Client: The target is a HicA family addiction module toxin from Candidatus Wolfebacteria, or possibly one domain of it: MKKLFVNTKSTSSSELEHIARKCDFRVVQGKKHTKIETTDGVFITTVPRHAKIKREVAKEIVKRMNEHGAGIEYI

The starting binder is a nanobody, numbered sequentially along its chain: QVQLQESGGGLVQAGGSLRLSCAASGRISSDIVIGWFRQAPGTEREFVAAIHWEDGSTYYADSVKGRFTISIDKAKNTVYLQMNSLKPEDTAVYYCAALSGSVDIDDLDYWGQGTQVTVSS

The two are predicted to dock like this:
């Protein structure tokens, strides 16, 4: 059973980066954006740097991570 | 901070119904999500259902879809879990929790006492 939960109305870049690390993804600082990658270096998504991420952006980030096996519950 | 108290558990026959309550007190932020979880003996706690306080959006685990309904009565500051068509597999202690941001549920240190639901055949 998956144990990670994202409230997409109330999450931040740092919270999503923490979730990504819990999924054993790599969090890589790019020039303008933070990137999330698999351990093999396959690109998953970017994370904008905000204290509060727009709901639809947070949803897309979580969906991309789930496409790579993260198993994150979200609402 | 919000404080939550579960109630409404009991013994019910398979096919029956039960409504759980999660009473909220203290400060309730508009972005809060209230979630129901359950744990049977010898298993890990599992997600059941959640509702956004402000907009009423809901999410359900696949195992309860179509049988359970989560709802909110803002006037009473209470979240309900209506459980219909109950099965013995639904037997567990049920907990409610406030979810804000992004959380690993295993890292939560504080759960209430929960409310026992027992479904007999």
């Amino acid at each position: 059973m998956k144990k990670l939960f994202v409230n997409t109305k109330s999450t931040s870049s740092s919270e999503l980066e923490h979730i990504a690390r819990k999924c054993d993804f790599r969090v890589v600082q790019g020039k303008k954006h933070t990137k999330i990658e698999t351990t093999d270096g396959v690109f998953i998504t970017t994370v904008p740097r905000h204290a509060k991420i727009k709901r639809e952006v947070a949803k897309e980030i979580v969906k991309r991570m789930n496409e790579h096996g993260a198993g994150i519950e979200y609402i | 901070q919000v404080q939550l108290q579960e109630s409404g558990g009991g013994l019910v026959q398979a096919g029956g119904s039960l409504r759980l309550s999660c009473a909220a007190s203290g400060r309730i932020s508009s972005d809060i999500v209230i979630g129901w979880f359950r744990q049977a003996p010898g298993t890990e706690r599992e997600f059941v259902a959640a509702i956004h306080w402000e907009d009423g959006s809901t999410y359900y685990a696949d195992s309860v879809k179509g049988r359970f309904t989560i709802s909110i009565d803002k006037a009473k500051n209470t979240v309900y879990l209506q459980m219909n068509s109950l099965k013995p597999e639904d037997t567990a202690v049920y907990y409610c929790a406030a979810l804000s941001g992004s959380v690993d549920i295993d890292d939560l240190d504080y759960w209430g006492q929960g409310t026992q639901v027992t479904v007999s055949s």

What does the site look like?

Consultant: The nanobody's CDR3 runs along the target's K3 to N7 stretch, pairing backbone to backbone, and reaches helix residues E15, I19 and K22. CDR1 and CDR2 cover the target's K9, S10 and I75. All structures and binding effects here are model predictions, and none is an experimental finding.

Client: The first trial swaps binder residues I32L in CDR1 and D104E in CDR3. What happens?

Consultant: Together they are predicted to be harmless but no help, so the start remains the incumbent, our running best. E104 keeps the aspartate's salt bridge to target K22. I32 only grazes target N7, and L32 makes no lasting contact.

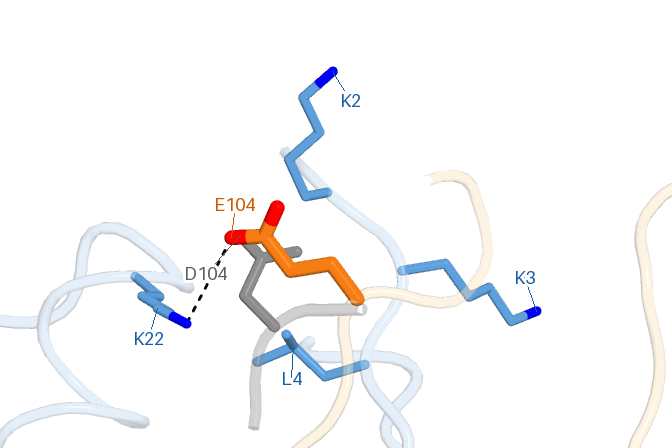
D104E near target K2, K3, L4 and K22, with the old side chain gray, the new one orange and target residues blue. These views use one predicted model apiece and draw its polar contacts as dashes; a bond that most other predictions lack is treated as absent in the text.

Client: What about V33A in CDR1?

Consultant: It is favored by the calculation and becomes the incumbent. Valine rests against target F5, N7 and I75, whereas alanine just brushes the last two. New hydrogen bonds join binder Y59, S100 and S102 to target R55, S10 and E15, though Y59 leaves target E73. A smaller side chain may let the loops settle better.

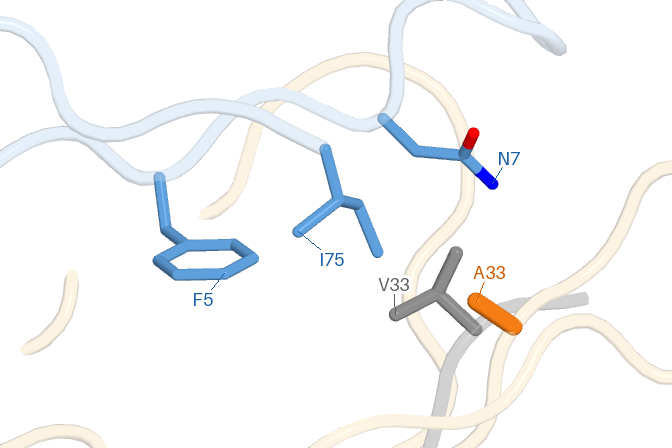
V33A with target F5, N7 and I75.

Client: And A33H at that same position?

Consultant: Computed binding goes down sharply. With histidine, the complex has no reliable predicted arrangement. A ring may not fit where alanine sits beside target N7 and I75, but there are no contacts to confirm that.

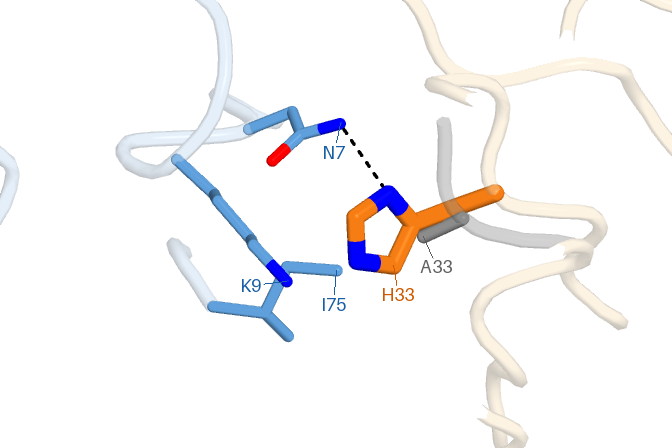
A33H with target N7, K9 and I75.

Client: How does V103K in CDR3 fare?

Consultant: It is level with the incumbent by the score and is not kept. Both residues hydrogen-bond to target F5 backbone to backbone, which probably explains why the side chain can change so much.

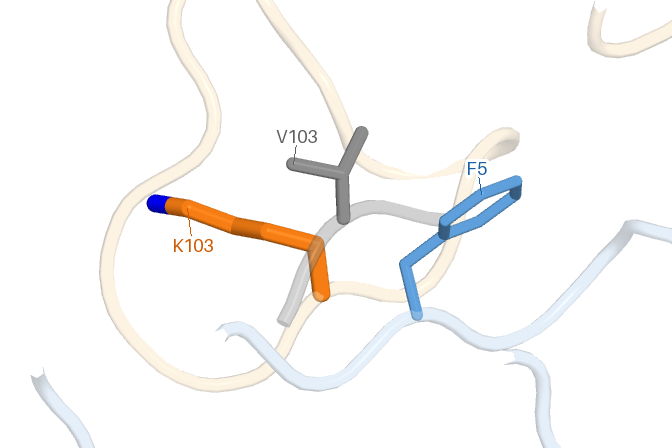
V103K beside target F5.

Client: What does D107E in CDR3 do?

Consultant: Computed binding goes up, and the swap is carried forward. In the incumbent, D107 has no persistent hold on the target, while E107 lies against target K22 and forms a salt bridge. Glutamate's extra carbon plausibly brings the same charge within easier reach.

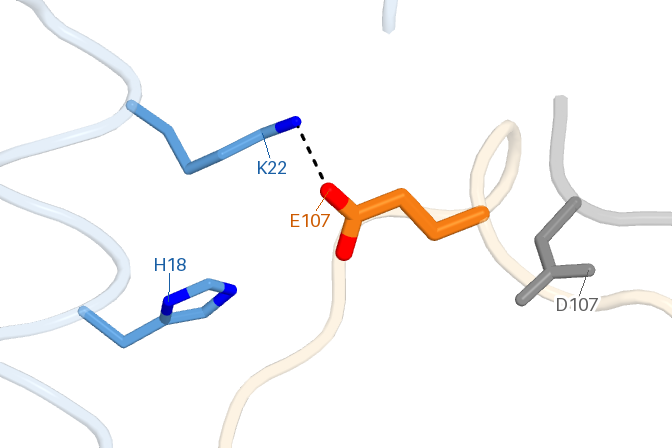
D107E with target H18 and K22.

Client: Suppose D31S in CDR1 comes with D106L in CDR3.

Consultant: That pair is inferior by the score and is dropped. S31 keeps the backbone hydrogen bond to target N7 but loses aspartate's contacts with K9 and S10 and its salt bridge to K52. L106 gains closer contact with target K3. Removing acids near lysines may be costly, though neither swap is isolated.

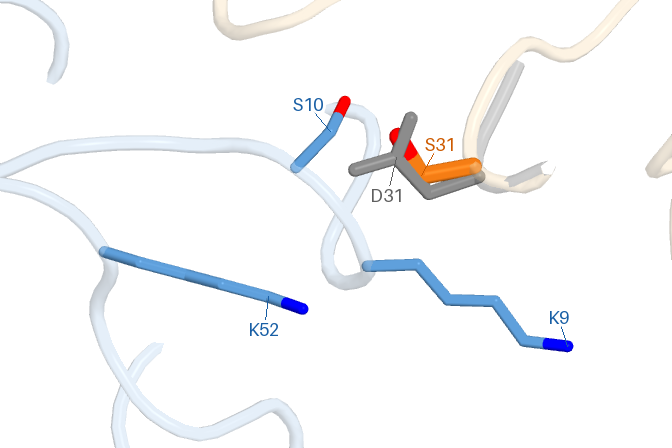
D31S with target K9, S10 and K52.

Client: What about D104E by itself?

Consultant: The calculation disfavors it. Either acid touches target L4 and K22 and salt-bridges to K22, so the contacts do not explain the drop. The earlier neutral result came alongside I32L and on a different background.

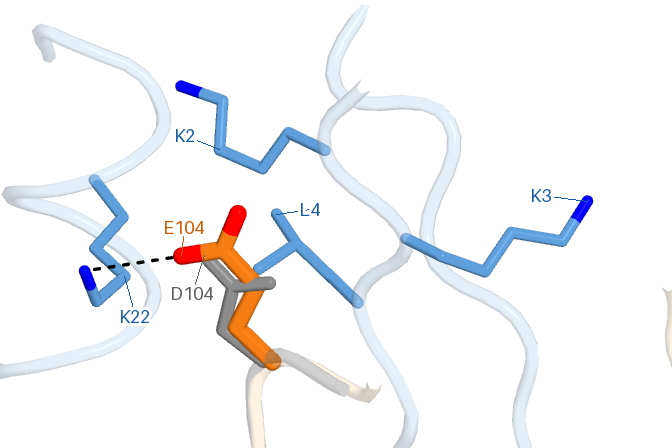
D104E with target K2, K3, L4 and K22.

Client: And S100Q with G101Q, both in CDR3?

Consultant: They are predicted to be very harmful. Q100 gains a backbone hydrogen bond to target S10, which serine only skims. But Q101 loses glycine's backbone bonds to target N7 and S10 and leans on E15 instead. That suggests the loop lacks room for a side chain at 101, although both swaps could contribute.

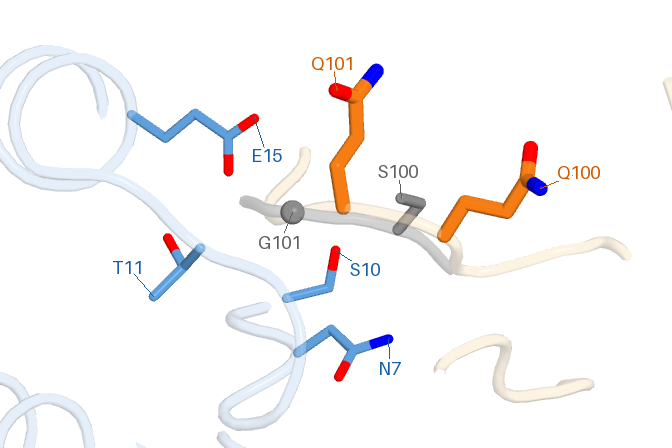
G101Q and S100Q with target N7, S10, T11 and E15.

Client: What comes of I32R with V103D?

Consultant: The pair is far inferior by the score. The incumbent's light touch from I32 on target N7 and its backbone pairing from V103 to F5 give way to a complex too uncertain to interpret. Both swaps add charges, and the blame cannot be divided.

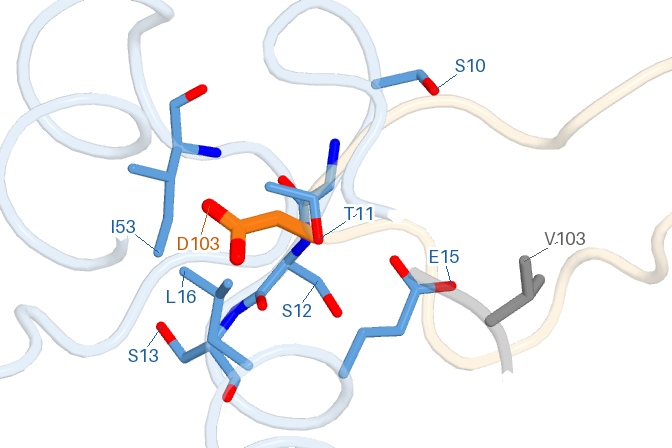
V103D, with the variant laid onto the earlier design's pose, and target S10, T11, S12, S13, E15, L16 and I53.

Client: How about G101A and I105L in CDR3?

Consultant: Computed binding falls a long way. A101 keeps the backbone bond to target N7, loses those to S10 and meets E15. L105 still pairs with target K3 but loses isoleucine's contact with F5. Even a methyl group may crowd position 101, or the lost hydrophobic contact may matter, or both.

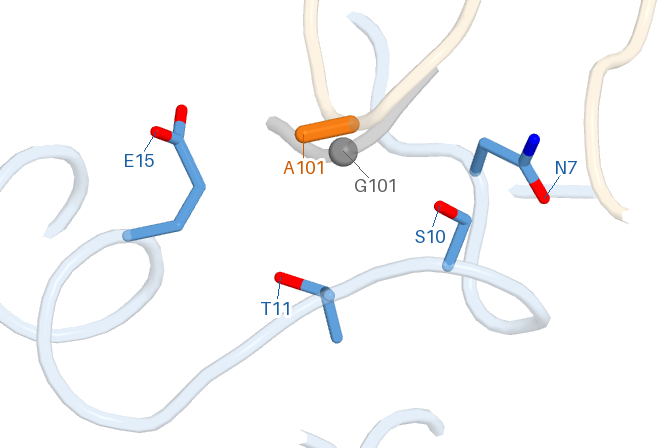
G101A with target N7, S10, T11 and E15.

Client: Does V103K behave differently now that E107 is present?

Consultant: No, it is again predicted to be harmless, and the incumbent stands. The backbone pairing with target F5 persists, and a new contact between binder E46 and target M1 brings no evident benefit.

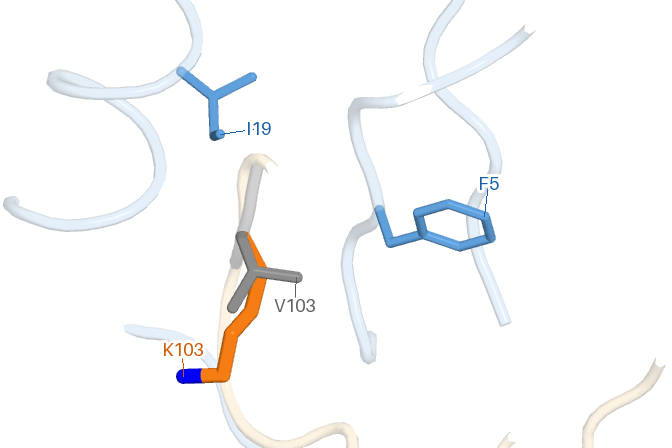
V103K with target F5 and I19.

Client: What happens when I32L accompanies E54D in CDR2?

Consultant: The calculation favors the pair, and both swaps join the incumbent. E54 hardly reaches target K9, whereas D54 sits against it in a salt bridge. Residue 32 only grazes target N7 either way. The shorter acid, apparently better placed, is the likelier cause, but it is not tested alone.

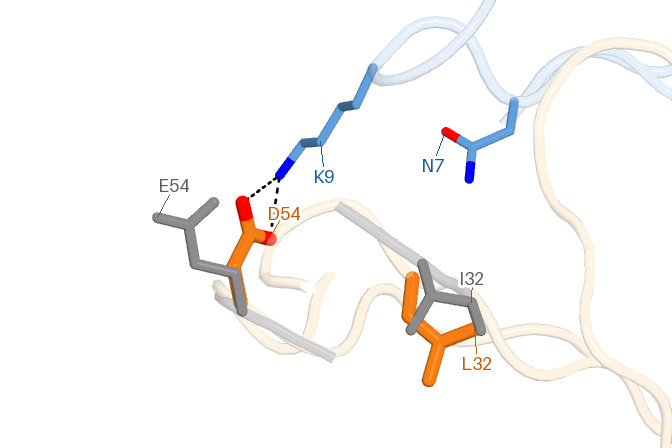
E54D and I32L with target N7 and K9.

Client: And Y59D in CDR2 with D104Y?

Consultant: These are strongly disfavored by the calculation. D59 still touches target I75 but loses tyrosine's hydrogen bond to R55. Y104 spreads over target K2, L4 and K22 but cannot form a salt bridge. Either lost polar link could outweigh the added surface.

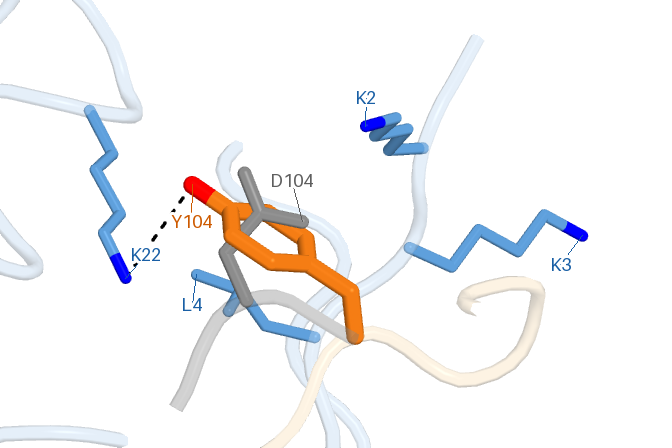
D104Y with target K2, K3, L4 and K22.

Client: What about S102A together with V103K?

Consultant: This design is superior by the score and becomes the incumbent. A102 gives up serine's hydrogen bond to target T11 while staying against E15 and I19, and K103 keeps the pairing with F5. Binder D104 and D106 also pick up contact with target K2. Since V103K alone is neutral on earlier backgrounds, I suspect a small nonpolar residue suits the spot beside I19, though the swaps may cooperate.

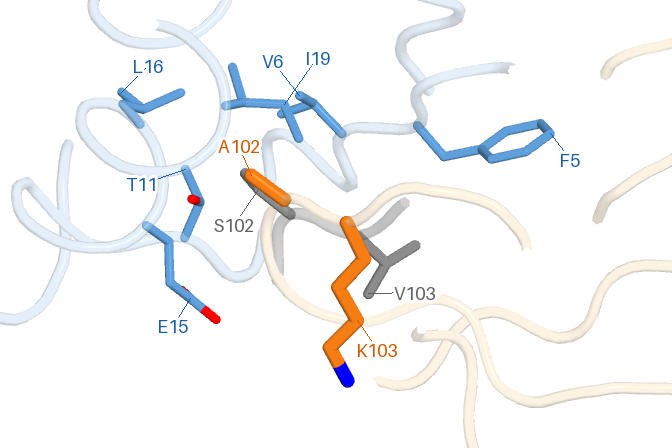
S102A and V103K with target F5, V6, T11, E15, L16 and I19.

Client: How do Y59W and A102T fare?

Consultant: They are predicted to be very harmful. W59 stays on target I75 but, lacking tyrosine's hydroxyl, loses the hydrogen bond to R55. T102 adds target V6 to alanine's contacts with E15 and I19, which might mean crowding by its branched side chain. Their effects cannot be separated.

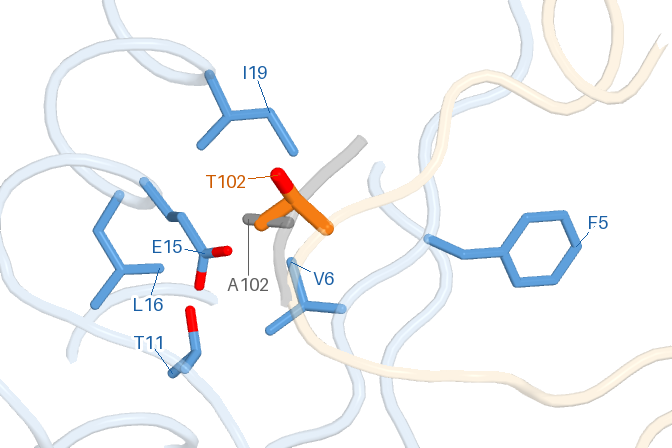
A102T with target F5, V6, T11, E15, L16 and I19.

Client: What does A33L do?

Consultant: Computed binding drops steeply. Leucine presses on target N7 and I75, which alanine only brushes. Binder L99 loses I75, and binder Y59 shifts from target R55 back to E73, as it sits with V33. Valine, histidine and leucine all trail alanine, suggesting that bulk here disturbs neighboring contacts.

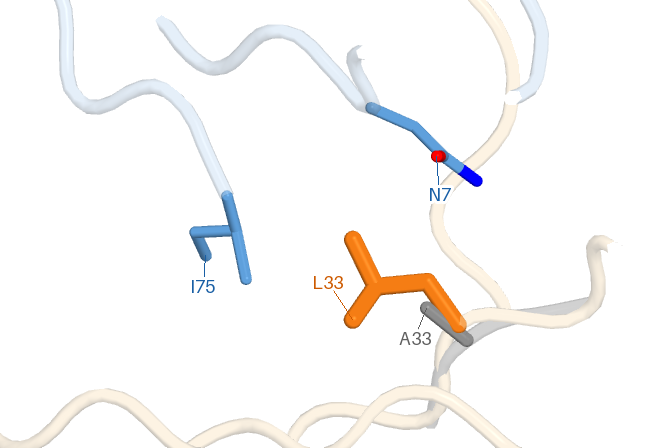
A33L with target N7 and I75.

Client: And G101H alone?

Consultant: The calculation strongly disfavors it. Histidine touches and hydrogen-bonds to target E15, but glycine's backbone bonds to N7 and S10 disappear. This isolates position 101, and every replacement tried there loses its backbone bonding to S10. Glycine probably allows a close approach that side chains obstruct.

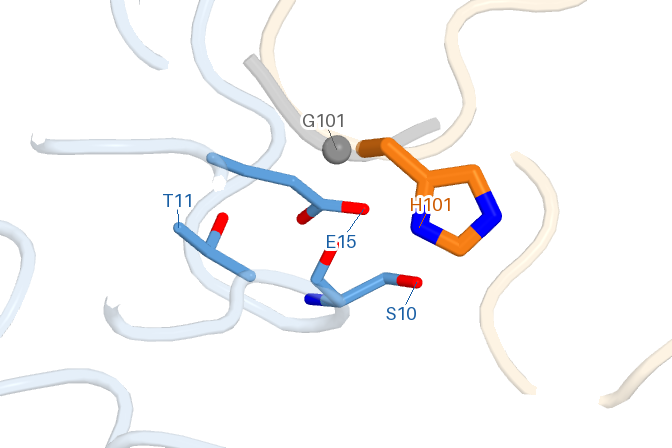
G101H with target S10, T11 and E15.

Client: What about D55W in CDR2 with D104V?

Consultant: The result is far inferior by the score. W55 lies against target K9 and V104 against L4 and K22, but the aspartates' salt bridges to K9 and K22 are gone, as is binder D54's bridge to K9. Hydrophobic contact seems a poor substitute for charge pairing, though neither swap is isolated.

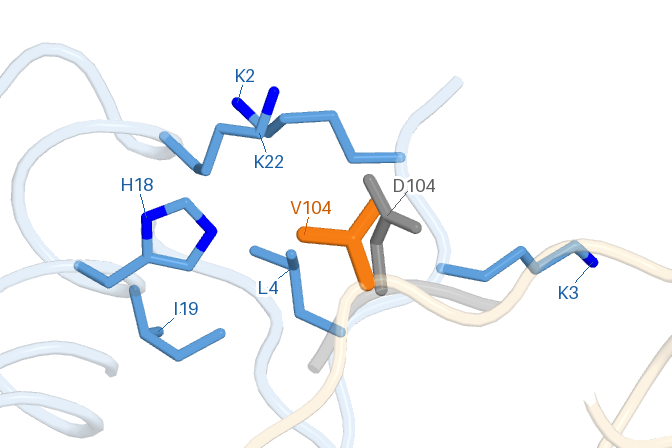
D104V with target K2, K3, L4, H18, I19 and K22.

Client: What does S100Q do on its own?

Consultant: Computed binding is essentially unchanged, and the incumbent stays. Serine and glutamine alike only skim target N7 and S10. This points toward G101Q as the source of their earlier joint loss.

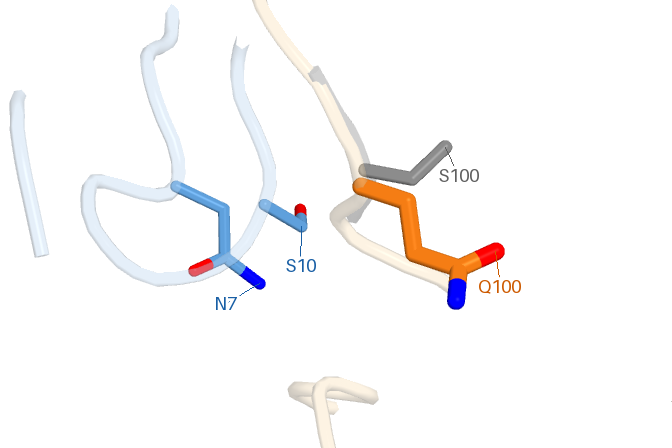
S100Q with target N7 and S10.

Client: Which design is best overall?

Consultant: The incumbent carrying I32L, V33A, E54D, S102A, V103K and D107E. It is far superior to the start by the score, with moderate confidence in its predicted interface.

Its sequence is: QVQLQESGGGLVQAGGSLRLSCAASGRISSDLAIGWFRQAPGTEREFVAAIHWDDGSTYYADSVKGRFTISIDKAKNTVYLQMNSLKPEDTAVYYCAALSGAKDIDELDYWGQGTQVTVSS

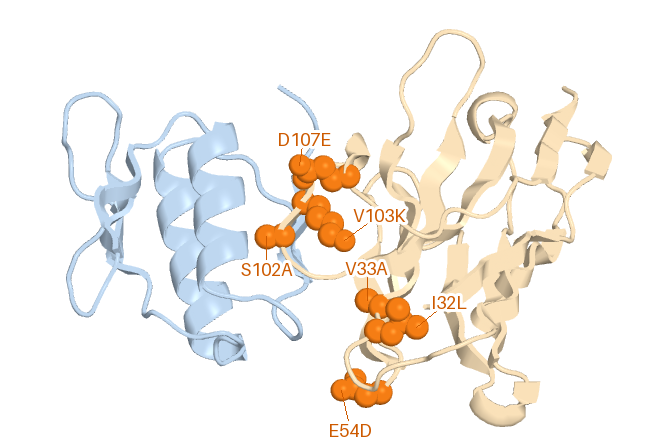
The whole final complex, with the target pale blue, the binder pale orange and side chains that differ from the start as orange spheres.

Client: So what does this target want from a binder?

Consultant: The predictions favor a CDR3 whose backbone pairs with the target, from binder 101 to N7 and S10, from 103 to F5, and from 105 to K3. They favor glycine at 101 and alanine at 33 and, less certainly, at 102. Position 100 tolerates glutamine, and 103 takes valine or lysine.

Hydrophobic contact centers on target F5, met by binder F37, F47, L99 and I105, and on target I75, met by binder H52, Y59 and L99. Y59 also hydrogen-bonds to target R55.

Around these, the predictions favor acids facing the target's lysines: binder D31, D54 and D55 near K9, D106 at K2, and D104 and E107 at K22. Length matters as well as charge, with aspartate preferred at 104 and glutamate at 107.

They argue against bulk at 33 and any side chain at 101. On the weaker evidence of paired swaps, they also argue against replacing Y59 or trading those acids for uncharged residues, even where that adds contact.